Side-chain preferences of a minibinder against a Bacteroidota large polyvalent protein associated domain-containing protein

The target is a large polyvalent protein associated domain-containing protein from Bacteroidota, or possibly one domain of it: MAFSKENYLTEMKSMVDKAIEKLKAEKPEYVIYTVSIWTDPNAGSSSINFDSRQNSIHEVQQSNAFDKEEYEDLIEEGDLEGAELFKPETWIQRNCNPANFELRDFEEVTHADFPINWEYQKGGKCWSQLQPALTEIGNYTFNKIQEMQMDPDFELAINSKKDWYDKIWKLA

The starting design is a helical minibinder of 65 residues: MDEKDIYRLIKVLKNSDIGGAAYMAYRFSKALSHGDEERIEELLEEVRENEELMALAKKFVAEEE

The site has a helical side, where the target's acidic Asp67 and Glu70 accompany Phe66, Leu85 and Phe86, and a region of strands and loops bearing Trp38, Asp40, Asn97, Arg104, Asp105 and Trp164. Binder helix 1 mainly meets the former, and helix 2 the latter. All structures and changes in binding described here are computed predictions, not laboratory measurements. Each variant introduces mutations into the best binder so far, called the template.

Threonine in place of Tyr23, in helix 2, gives a large predicted gain. The tyrosine lies against target Trp38, Asp40, Pro41, Glu119 and Trp127, hydrogen bonding to Trp127 and the Ser160 backbone. Threonine trades these contacts for a hydrogen bond to target Glu119, while binder Asp17 gains a salt bridge to target Lys162 and the backbone of binder Ala22 bonds to target Trp164. A smaller side chain may let the surrounding segment settle better. This variant becomes the template.

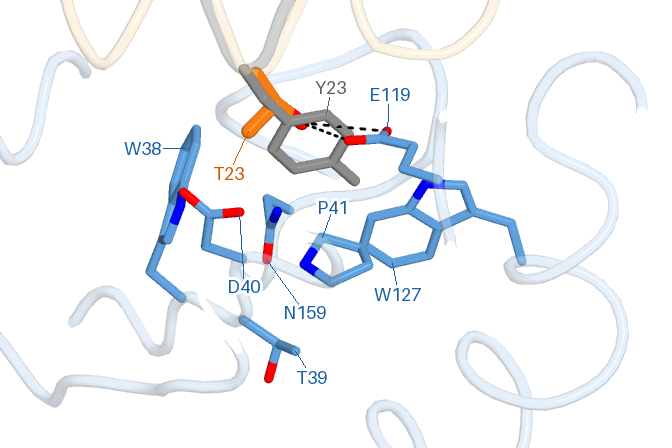
Threonine (orange) in place of Tyr23 (gray), with target residues including Trp38, Asp40, Glu119 and Trp127 in blue. In every panel, a dashed line is a polar contact in that particular model; the description keeps to bonds found in a majority of the models.

Arginine in place of Lys11, in helix 1, leaves predicted affinity essentially unchanged. Both cations pair with target Asp67 and rest against Leu85 and Phe86. Arginine adds a hydrogen bond to the Leu85 backbone without evident benefit, and the template keeps lysine.

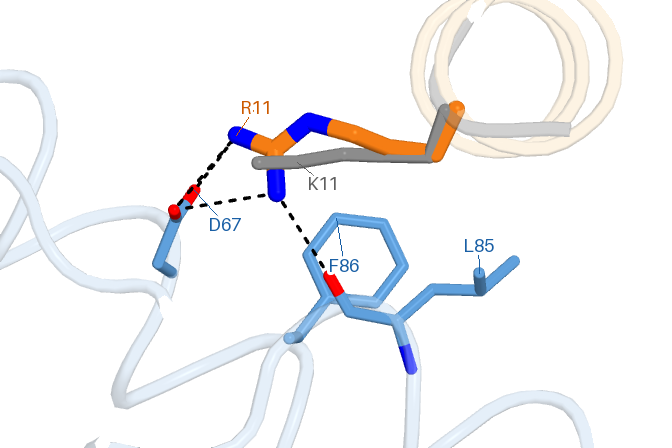
Arginine in place of Lys11, with target Asp67, Leu85 and Phe86.

A variant with tyrosine in place of Lys14, methionine in place of Ala25 and tyrosine in place of Lys59 comes out far behind in the prediction. Methionine retains alanine's contact with target Trp164, but binder positions 14, 22 and 26 lose their interactions with that ring. In helix 4, the salt bridge from Lys59 to target Glu81 also disappears. Crowding around Trp164 is plausible, although no single mutation can be blamed.

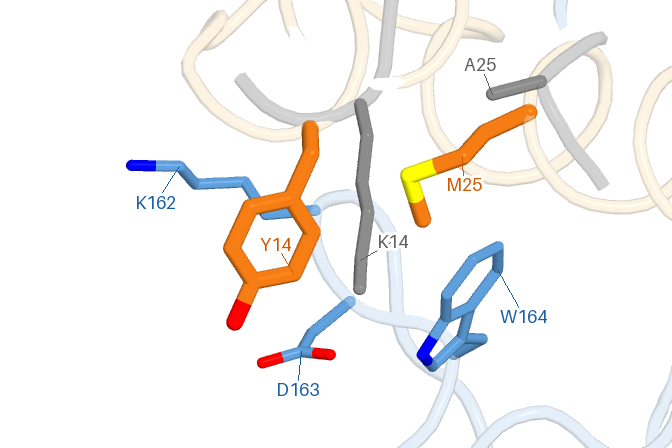
Tyrosine in place of Lys14 and methionine in place of Ala25, with target Lys162, Asp163 and Trp164.

Arginine in place of Lys14, arginine in place of Glu46 and valine in place of Phe60 together bring a large predicted loss. Arg14 stays against target Trp164 and adds a salt bridge to Asp163. However, target Tyr120 loses its hydrogen bond to Glu46 in binder helix 3 and its contact with binder Leu53, which may outweigh the new charge pair. Neither residue at binder position 60 engages the target consistently.

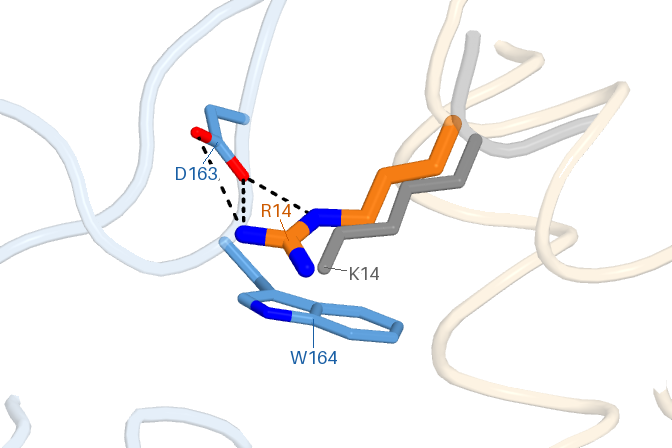
Arginine in place of Lys14, with target Asp163 and Trp164.

With methionine in place of Ser29, in helix 2, predicted affinity is much lower. The serine hydrogen bond to target Asn97 gives way to nonpolar contact with Trp164. Because this mutation stands alone, it suggests that a small polar group suits the position better than added hydrophobic bulk.

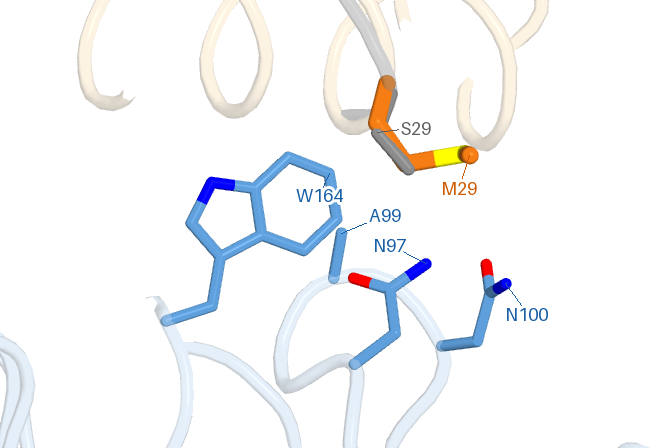
Methionine in place of Ser29, with target Asn97, Ala99, Asn100 and Trp164.

Asparagine in place of Lys11, combined with leucine in place of Ser29, is expected to hurt greatly. Neutral Asn11 still touches target Leu85 and Phe86 but cannot form the salt bridge to Asp67. Leu29 meets target Asn97 and Trp164 without serine's hydrogen bond, and binder Ala22 and Ala25 lose their interactions with Trp164. Either mutation could contribute.

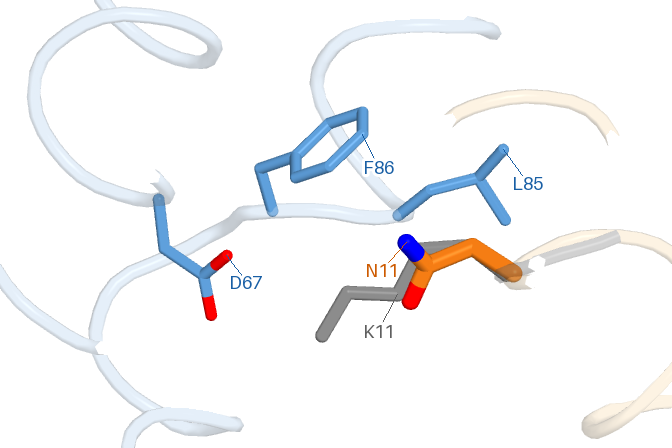
Asparagine in place of Lys11, with target Asp67, Leu85 and Phe86.

Lysine in place of Arg8 and aspartate in place of Ala22 produce a large predicted loss. From helix 1, arginine bridges target Glu70 and Glu77 and lies along Leu74 and Phe86, whereas lysine, lacking the broad guanidinium group, keeps only the Glu70 pairing. Asp22 preserves alanine's contacts and adds a hydrogen bond to the backbone of target Asp163, though a negative charge beside that acidic residue may carry a cost.

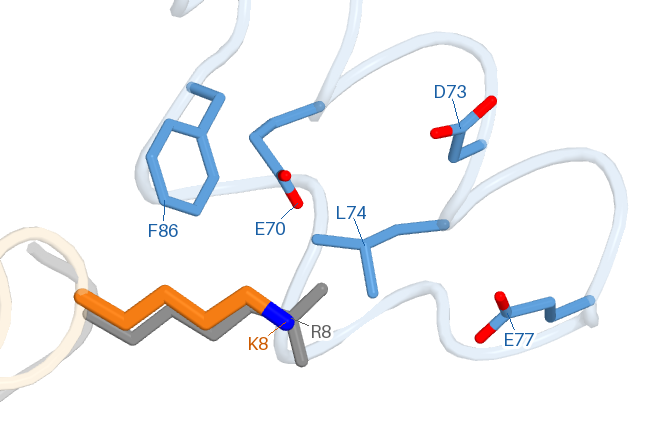
Lysine in place of Arg8, with target Glu70, Leu74, Glu77 and Phe86.

Tryptophan in place of Tyr7, with isoleucine in place of Thr23, falls far behind the template in the prediction. Either aromatic residue in helix 1 contacts target Phe66. Isoleucine touches target Trp38, Asp40, Pro41 and Glu119 but has no hydroxyl to bond to Glu119, and binder Glu46 and Leu53 disengage from target Tyr120. This fits a preference for a small polar residue at position 23, although the tryptophan's effect cannot be separated.

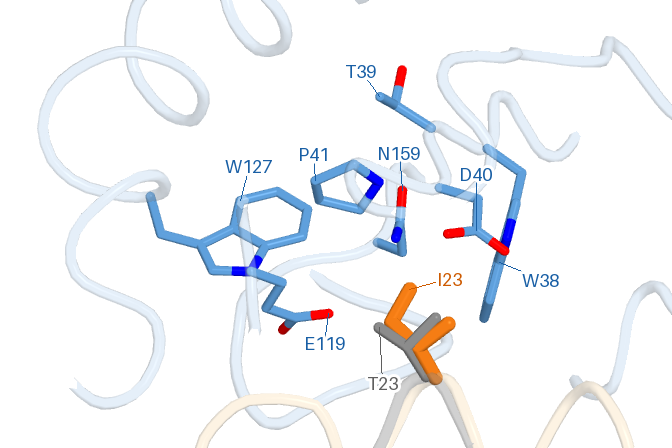
Isoleucine in place of Thr23, with target Trp38, Asp40, Pro41 and Glu119.

Glutamine in place of both Tyr7 and Lys14, together with serine in place of Lys59, lowers predicted affinity. The glutamines maintain contact with target Phe66 and Trp164, respectively. The clearest difference, and a possible cause, is that the short, neutral serine gives up the salt bridge to target Glu81.

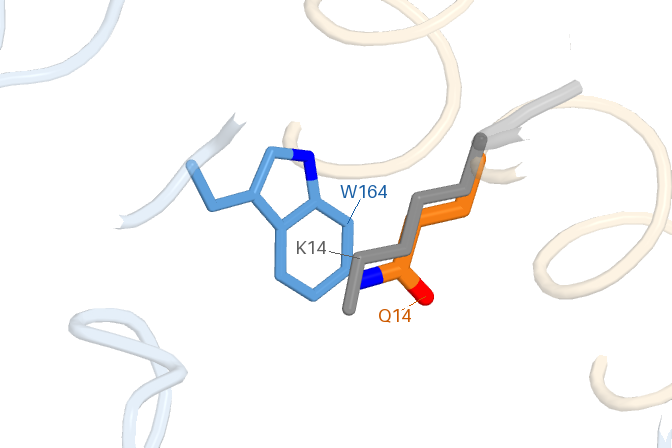
Glutamine in place of Lys14, with target Trp164.

Methionine in place of Ala25 and alanine in place of Lys30, both in helix 2, are expected to hurt considerably. Shortening the lysine removes its salt bridge to target Asp105 and most of its contact with Ala99. Met25 still meets target Trp164, but binder Ala22 and Tyr26 lose their hold on that residue, as in the earlier Met25 variant. The repetition suggests that there is little spare room beside the ring.

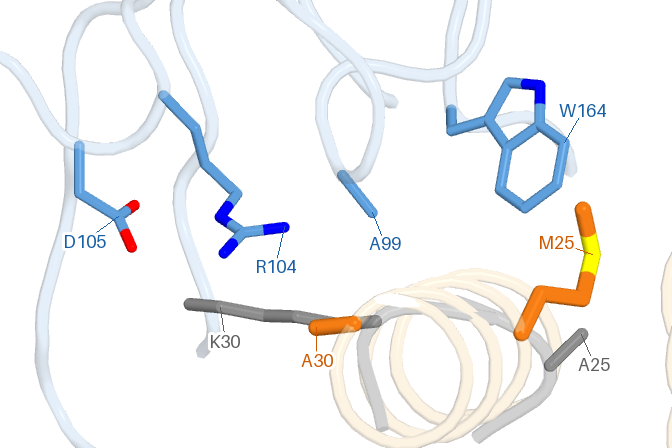
Alanine in place of Lys30 and methionine in place of Ala25, with target Ala99, Arg104, Asp105 and Trp164.

Lysine in place of Tyr7, isoleucine in place of Gly19 and histidine in place of Phe60 come out ahead in the prediction. Lys7 preserves the contact with target Phe66. In the loop before helix 2, where glycine only grazes the target, Ile19 rests against target Gly123. His60 hydrogen bonds to target Asp79 and touches Glu81, an acidic patch that may suit a polar ring better than the largely unengaged phenylalanine. The credit cannot be divided, and all three mutations join Thr23 in the template.

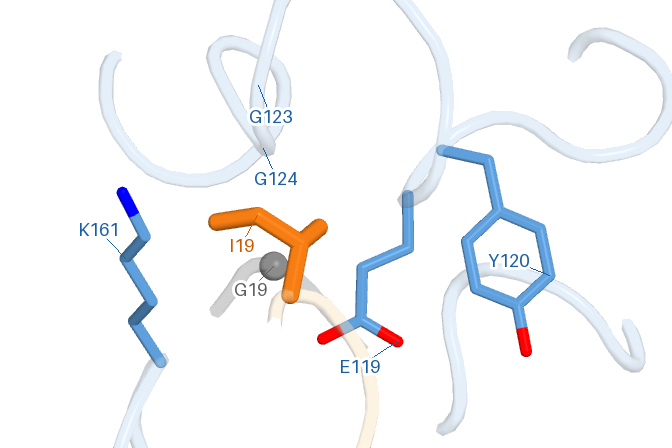
Isoleucine in place of Gly19, with target Glu119, Tyr120, Gly123 and Gly124.

Glutamate in place of Ser33, late in helix 2, results in a predicted loss. Serine hydrogen bonds to the target's Ala99 backbone and to Arg104. Glutamate forms a salt bridge with Arg104 but abandons that network, so the compact hydroxyl appears more valuable than a complementary charge.

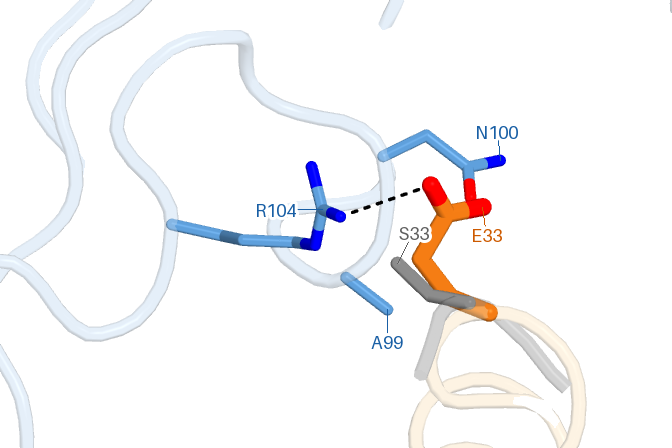
Glutamate in place of Ser33, with target Ala99, Asn100 and Arg104.

Valine in place of both Ala22 and Met24 makes no appreciable difference to the prediction. Val22 keeps the contact with target Lys162 and the backbone hydrogen bond to Trp164, and also reaches Asp163. Either residue at binder position 24 merely brushes target Tyr120. A salt bridge from binder Lys14 to target Asp163 appears as that from binder Asp17 to target Lys162 is lost, perhaps an even exchange. The template is unchanged.

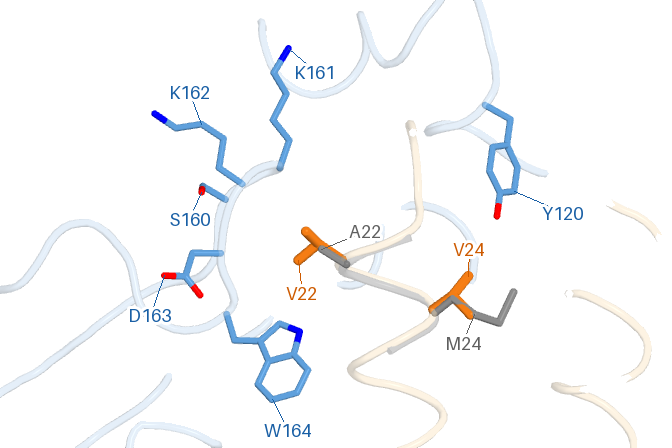
Valine in place of Ala22 and Met24, with target Tyr120, Lys162, Asp163 and Trp164.

With asparagine in place of His34 and methionine in place of Leu53, predicted affinity is higher. In helix 2, histidine leans on target Arg104 and hydrogen bonds to Asp105, whereas asparagine bonds to Arg104. Neighbouring binder Ser33 shifts a hydrogen bond from target Arg104 to Asn100. In helix 4, where leucine has no lasting contact, Met53 just reaches target Tyr120. The rearranged polar network may explain the gain, but neither mutation is tested alone. Both enter the template.

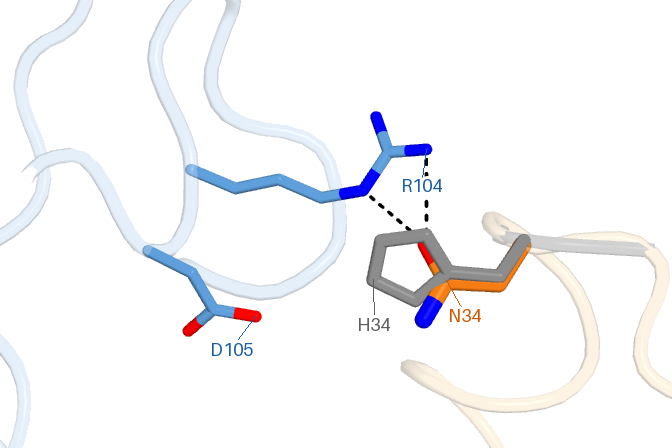
Asparagine in place of His34, with target Arg104 and Asp105.

Leucine in place of Met24, glutamine in place of Ser33 and phenylalanine in place of His60 come out behind in the prediction. Leu24 loses a faint contact with target Tyr120, and Gln33 touches target Arg104 without the hydrogen bonds to Ala99, Asn100 and Arg104. Phe60 lies against target Glu81, Gly82 and Leu85 but cannot bond to Asp79. The added nonpolar contact seems not to repay the lost polar interactions.

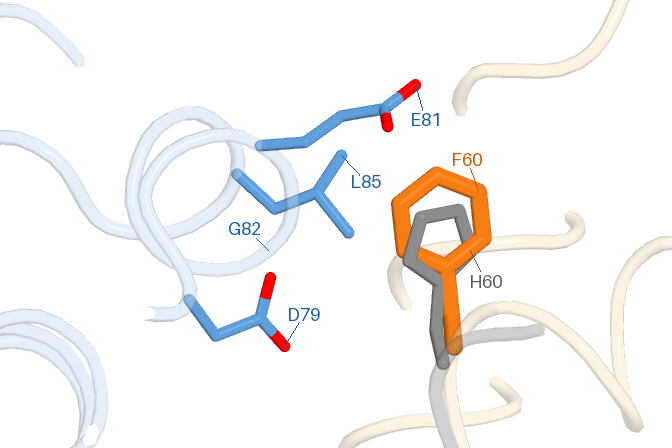
Phenylalanine in place of His60, with target Asp79, Glu81, Gly82 and Leu85.

Asparagine in place of Ser29, paired with tyrosine in place of Lys30, is expected to hurt. Asn29 retains the hydrogen bond to target Asn97 and adds contact with Trp164. Tyr30 spreads over target Ala99, Arg104 and Asp105, replacing the Asp105 salt bridge with a hydrogen bond, while binder Ser33 loses its bond to target Asn100. The missing charge or the extra bulk could be responsible, and neither mutation is kept.

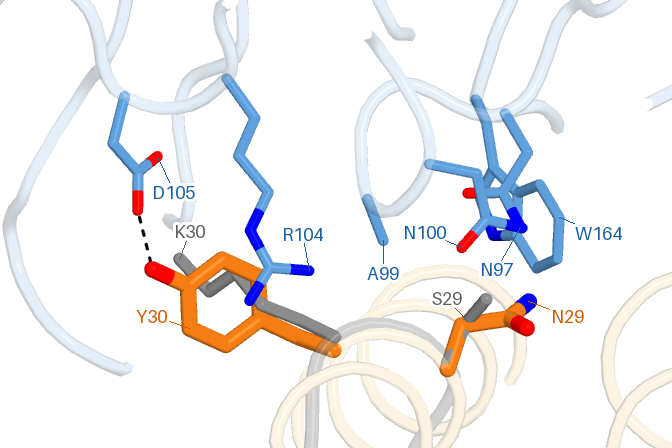
Asparagine in place of Ser29 and tyrosine in place of Lys30, with target Asn97, Arg104, Asp105 and Trp164.

The best design overall carries Lys7, Ile19, Thr23, Asn34, Met53 and His60. It comes out far ahead of the start in the prediction, with a confidently modelled interface: MDEKDIKRLIKVLKNSDIIGAATMAYRFSKALSNGDEERIEELLEEVRENEEMMALAKKHVAEEE

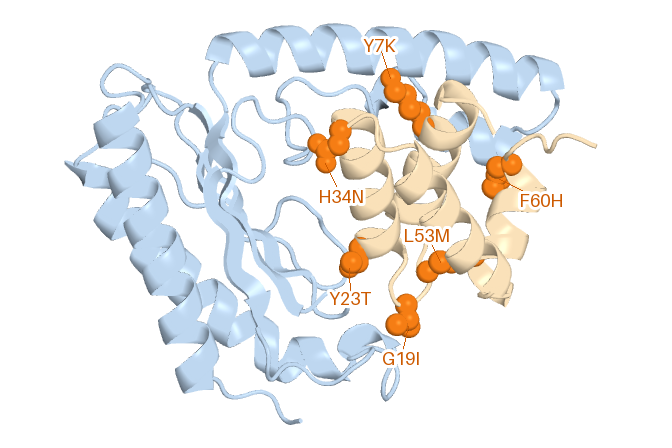
The whole final complex, with the target pale blue, the binder pale orange and side chains that differ from the start as orange spheres.

Against the target's helical side, the predictions favor long cationic binder residues that combine salt bridges with nonpolar contact: arginine at position 8 and lysine or arginine at 11. On helix 2 they favor small hydroxyl-bearing residues, the preference best supported by single mutations. Thr23 bonds to target Glu119, Ser29 to target Asn97, and Ser33 to the target loop from Ala99 to Arg104. Binder Lys14, Ala22, Ala25 and Tyr26 gather around target Trp164, while binder Arg27, Lys30 and Lys59 pair with target Asp40, Asp105 and Glu81, respectively. Hydrophobic Ile19 and polar Asn34 and His60 are favored too, though only as parts of combinations.

The predictions argue against larger side chains at binder positions 23, 29 and 33, and probably 25, and less directly against removing the positive charges at 11, 30 and 59. They generally favor preserving the hydrogen bonds and the close fit around target Trp164 over adding contact at their expense.